# Mutating a minibinder against a pyrin domain-containing protein

The target was a pyrin domain-containing protein from Euacanthomorphacea.

Target sequence: MSNSTREELLLRALKDLGDNELKEFKWYLQKSDVLERFPIIPKSRLDKADRPDTVDQMLQTYCENVLEVTKKVLRKLDRNDLVQILIDPNAEPEAGKSWND

Starting binder sequence: MSLAEQLEILFKKMEALYKKVKADGEMSDADFAEFNEYTNEKYDLNQAVKKLGDKGSKEYLAAKKMKNKTSSITQKIIELNEALAAAKKAKNQ

Every structure and binding outcome here came from computation, and none was measured.

## Round 1: M27L

M27L was predicted to weaken binding greatly relative to the template, the best design so far and at this point the starting one. In its binder loop, leucine lay against the target's R37 and hydrogen-bonded to it through the backbone, just as methionine had. Binder N40 and D44 even gained interactions with target R45, so the contacts did not explain the loss.

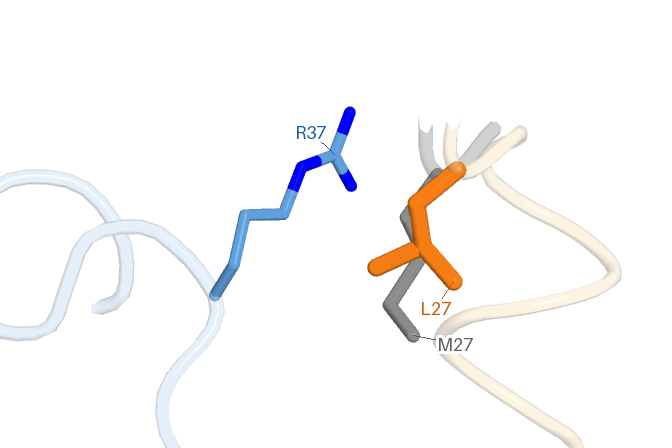
M27L beside target R37, with the old side chain in gray, the new one in orange and target residues in blue. Each close-up shows one of several predicted models, with close polar atoms joined by dashes; some don't hold up in repeat predictions, and the text doesn't count them.

## Round 2: Q75W

Next came Q75W, and the resulting binder was modelled as far looser than the template. Q75, on the binder's third helix, had rested against E64 in a target loop. With tryptophan, the binder could not be placed reliably, perhaps because the bulky ring fitted poorly against that polar loop.

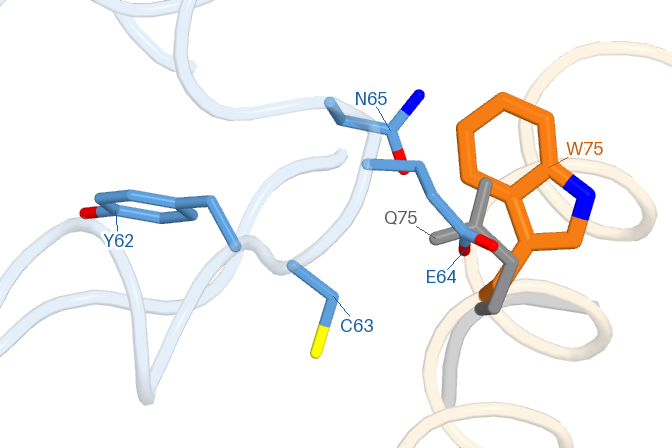
Q75W with target Y62, C63, E64 and N65.

## Round 3: N36S

Compared with the template, the binder carrying N36S lost predicted affinity. N36, on the binder's second helix, had hydrogen-bonded to the backbone of target I40. Serine only grazed target P39 and I40, probably too short to keep the bond, and contacts around target R45 were reshuffled.

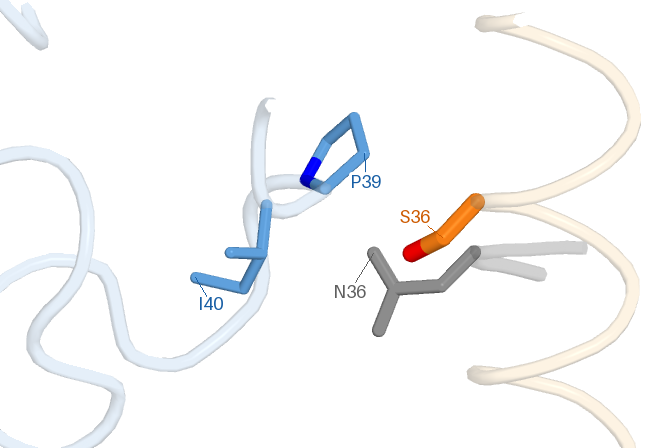
N36S with target P39 and I40.

## Round 4: N36T

N36T weakened computed binding sharply and left the complex without a dependable arrangement. Threonine's hydroxyl, like serine's, sits close to the main chain, and presumably could not replace the amide that had reached the target's I40 backbone.

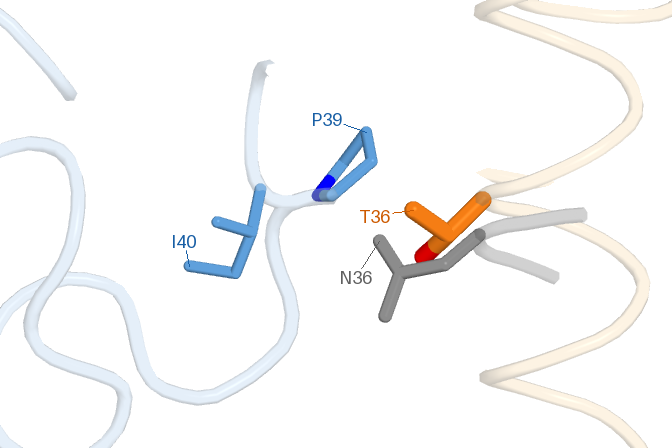
N36T with target P39 and I40.

## Round 5: N36Y

With N36Y, the binder was predicted to hold the target much more loosely than the template did, and its position was uncertain. Tyrosine can hydrogen-bond too, but from the far end of a rigid ring, probably a poor match for the nearby backbone of target I40.

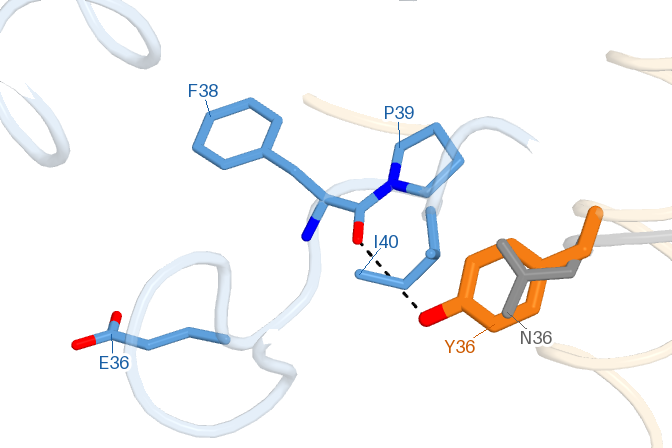
N36Y with target E36, F38, P39 and I40.

## Round 6: N81D

Against the template, N81D showed a large drop in predicted affinity. N81, on the binder's third helix, had leaned on target R37. An acid might seem a natural partner for arginine, yet no trustworthy complex emerged, leaving no contacts to explain why.

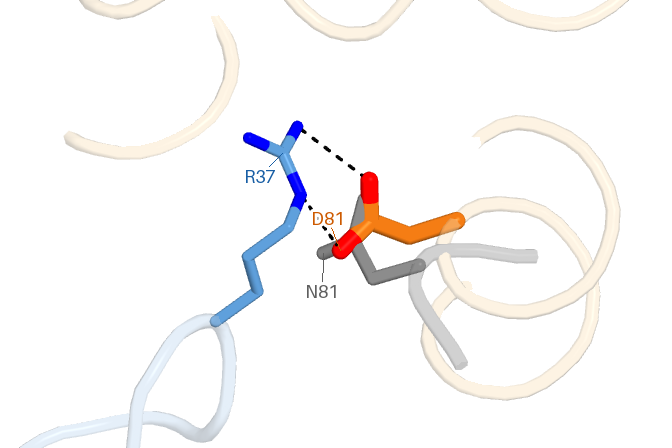
N81D with target R37.

## Round 7: Q75N

Q75N was predicted to strengthen binding. Asparagine kept glutamine's contact with target E64 and added hydrogen bonds to the E64 backbone and to target N65. Being one carbon shorter seemed to put the amide where this loop could use it. The Q75N design became the template.

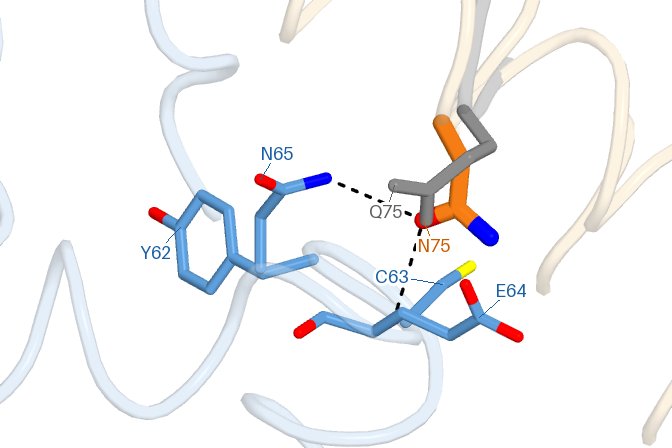
Q75N with target Y62, C63, E64 and N65.

## Round 8: N36D

N36D was evaluated on the new template and gave a far looser binder in the prediction, with no settled placement. Aspartate has nearly asparagine's shape but swaps the hydrogen-bond donor for a negative charge. That suggested the binder's N36 had been donating to the backbone carbonyl of target I40.

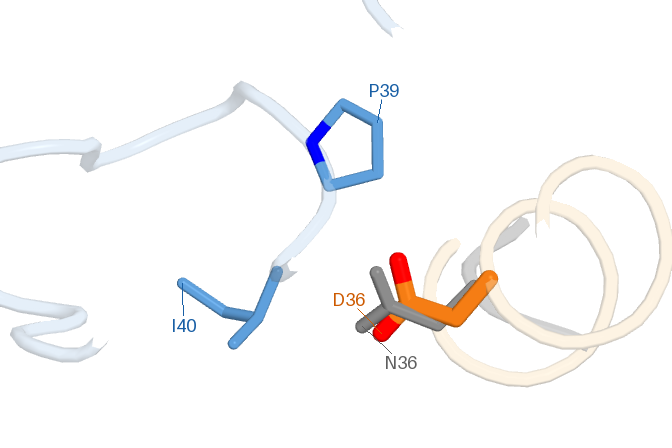
N36D with target P39 and I40.

## Round 9: N36Y

Tried again, now alongside Q75N, N36Y showed a steep loss of predicted affinity relative to the template. The complex was once more unresolved. The added bonds on the binder's third helix apparently could not make up for replacing the amide that met target I40.

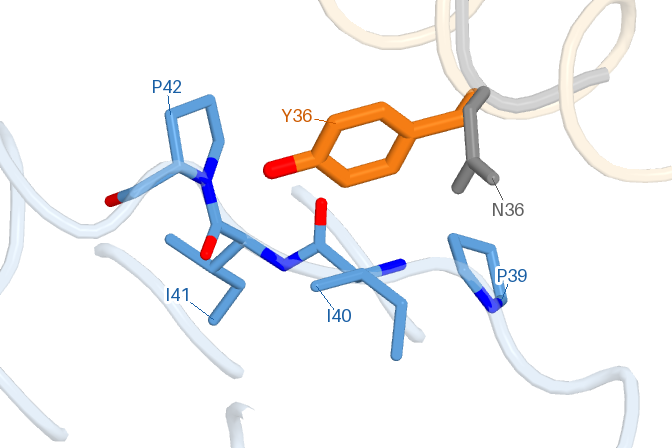
N36Y laid onto the earlier design's pose, with target P39, I40, I41 and P42.

## Round 10: E79D

E79D was computed to weaken binding severely. The binder's E79, on the third helix, sat near the like-charged target E64. Aspartate kept that charge on a shorter arm, but the resulting complex was too uncertain to show what had gone wrong.

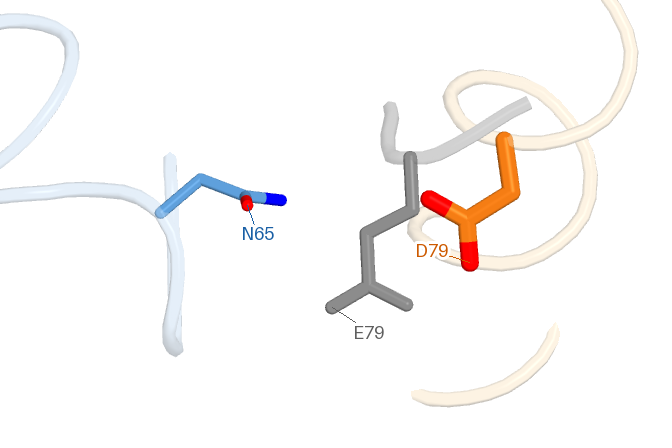
E79D with target N65.

## Round 11: F35K

F35K produced a binder modelled as much looser than the template, with no reliable docking position. On the binder's second helix, F35 had covered target P39. Aromatic rings sit well against proline, and a flexible, charged lysine likely gave up that nonpolar fit.

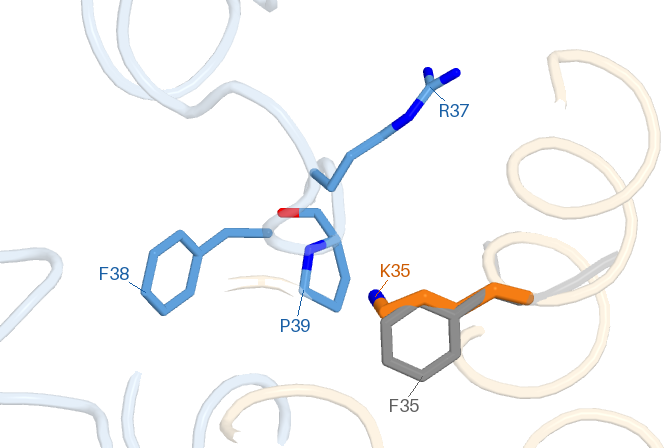
F35K laid onto the earlier design's pose, with target R37, F38 and P39.

## Round 12: N40W

Relative to the template, N40W lowered predicted affinity. N40, on the binder's second helix, had touched target P42 and hydrogen-bonded to target R45. Tryptophan kept the P42 contact and bonded to the target's I40 backbone, but its bond to R45 ran through its own backbone.

Elsewhere, binder F32, D44 and N81 gained contacts, while binder D29 lost its salt bridge to target R37. That loss and the missing amide may have outweighed the gains.

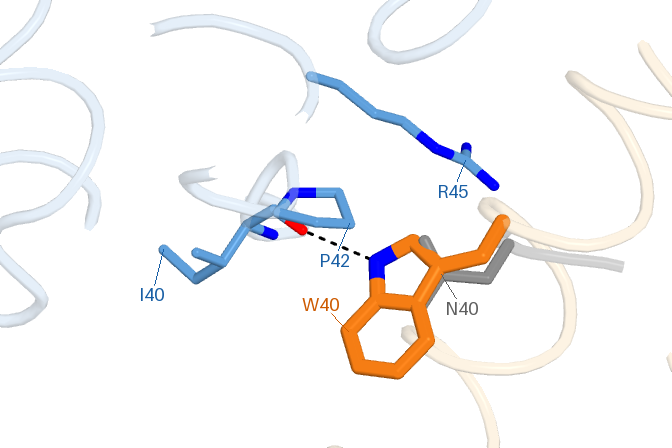
N40W with target I40, P42 and R45.

## Round 13: D44E

D44E was predicted to tighten binding. Neither aspartate nor the longer glutamate at this spot on the binder's second helix touched the target consistently, so the contacts offered no explanation. Glutamate generally suits helices better and may have steadied this one. D44E joined Q75N in the template.

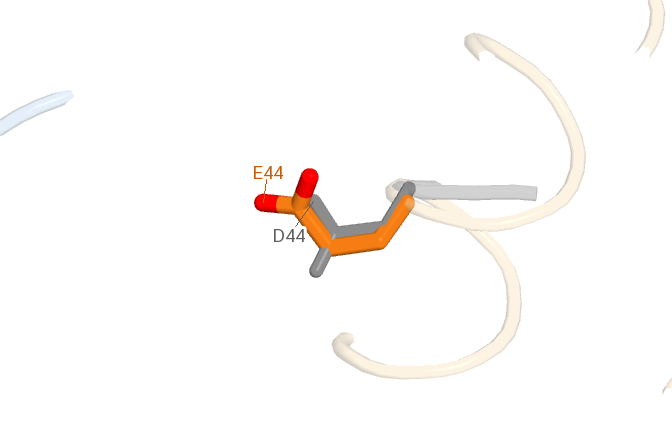
D44E, with no target residue close enough to be drawn.

## Round 14: N36Q

The binder with N36Q came out far looser than the template in the prediction. Glutamine kept the amide but, one carbon longer, settled against target P39 without the bond to the I40 backbone.

Binder M27 and D29 also lost their polar links to target R37, and binder F32 left target I40, although binder N81 and A85 gained R37 contacts. Position 36 seemed to need asparagine's length as well as its chemistry.

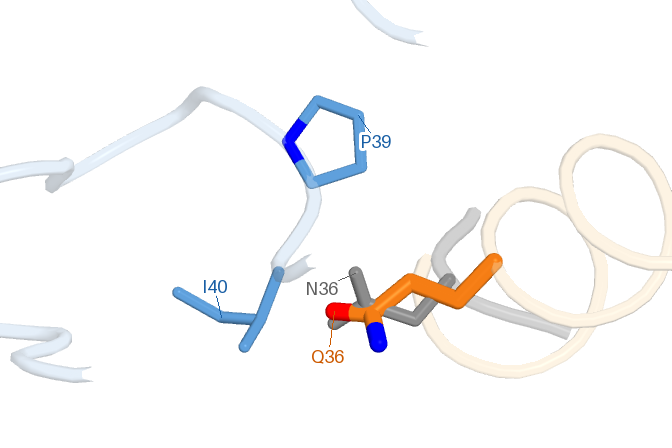
N36Q with target P39 and I40.

## Round 15: N40K

In comparison with the template, N40K lost a great deal of computed affinity, and the binder's placement became doubtful. Lysine removed the amide that had bonded to target R45 and put a positive charge near that arginine, which plausibly repelled it.

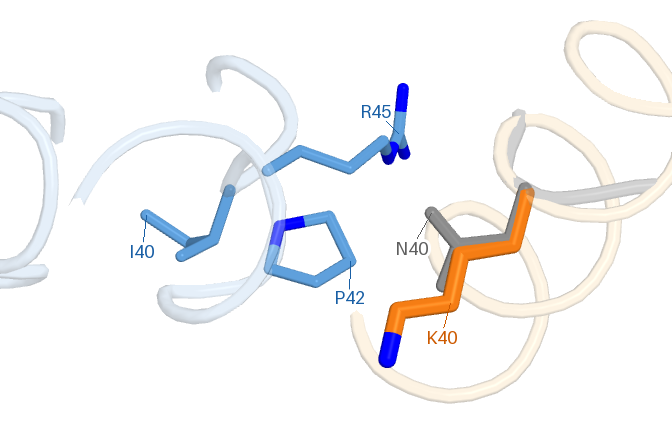
N40K laid onto the earlier design's pose, with target I40, P42 and R45.

## Round 16: K42R

K42R strengthened predicted binding. On the binder's second helix, arginine kept lysine's hydrogen bond to the backbone of target Q60, and binder E79 gained one to target N65. Arginine's broad, donor-rich tip may have held the backbone better, though the distant new bond could also have contributed. K42R was carried into the template.

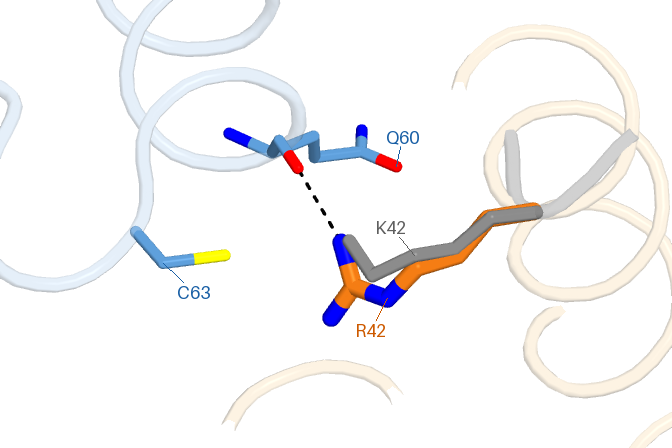
K42R with target Q60 and C63.

## Round 17: R42V

R42V gave a looser predicted binder than the template. Valine, short and nonpolar, lost the bond to the target's Q60 backbone and made no lasting contact of its own. Binder Q47 also lost its hydrogen bond to Q60. A long donor seemed to matter here, so arginine stayed.

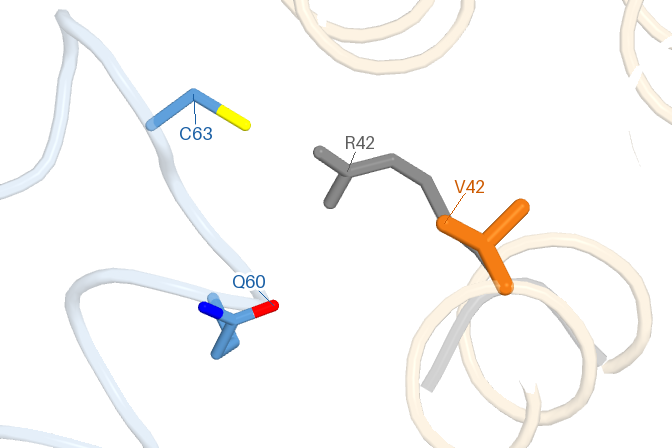
R42V with target Q60 and C63.

## Round 18: T39Y

Set against the template, T39Y showed a major loss of predicted affinity and yielded no credible complex. The binder's T39, on the second helix, had nestled against target P39, in a space probably too tight for tyrosine.

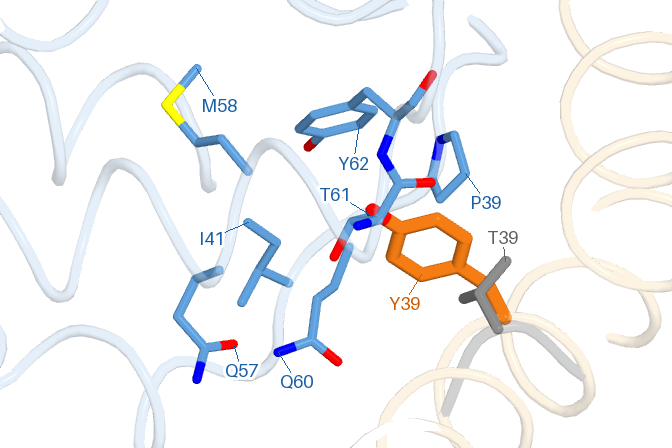
T39Y laid onto the earlier design's pose, with target P39, I41, Q57, M58, Q60, T61 and Y62.

## Round 19: T39W

T39W was predicted to weaken binding greatly, again leaving the binder's position undetermined. Tryptophan is bulkier still, and its result supported the inference that threonine's contact with target P39 left little room for a ring.

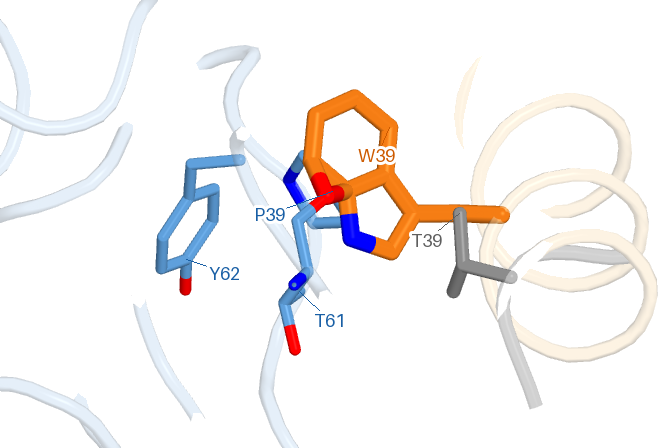
T39W with target P39, T61 and Y62.

## What this target wants

The best design came from round 16 and carried K42R+D44E+Q75N. It was predicted to bind far better than the starting design, with a confidently modelled interface.

Final binder sequence: MSLAEQLEILFKKMEALYKKVKADGEMSDADFAEFNEYTNERYELNQAVKKLGDKGSKEYLAAKKMKNKTSSITNKIIELNEALAAAKKAKNQ

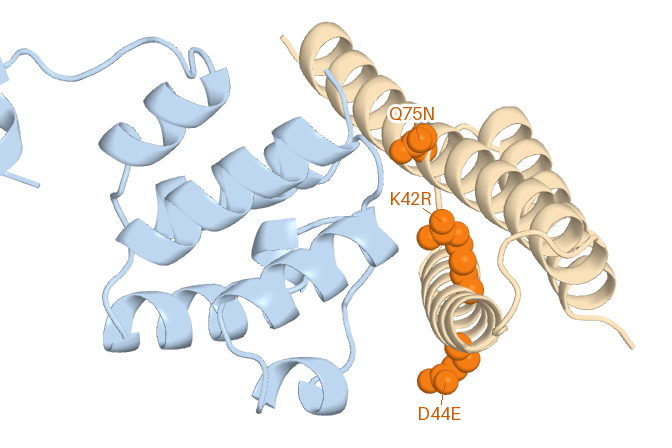
The final complex, with the target in pale blue, the binder in pale orange and the side chains changed by K42R+D44E+Q75N as orange spheres.

The predictions favored a close nonpolar fit around the target's F38 and P39, supplied by the binder's aromatic F32 and F35, compact T39 and aliphatic I78. Target R37 was held by binder M27, N81 and the acidic D29, while binder Y43 lay across target R45, Q57 and Q60. Of these, F32, I78, D29 and Y43 were never mutated, so their importance rested on modelled contacts alone.

They also favored polar side chains of just the right reach: asparagine at binder position 36 for the target's I40 backbone, at 40 for target R45, and at 75 for target E64 and N65. Binder position 42 did best with arginine reaching the target's Q60 backbone, and 44 preferred glutamate to aspartate despite making no consistent contact.

The changes to avoid, by these predictions, were large rings at binder positions 36, 39, 40 and 75, lysine at 35 or 40, valine at 42, and every tested replacement for N36. Even the mild-looking M27L, E79D and N81D were costly, so chemical similarity alone was a poor guide.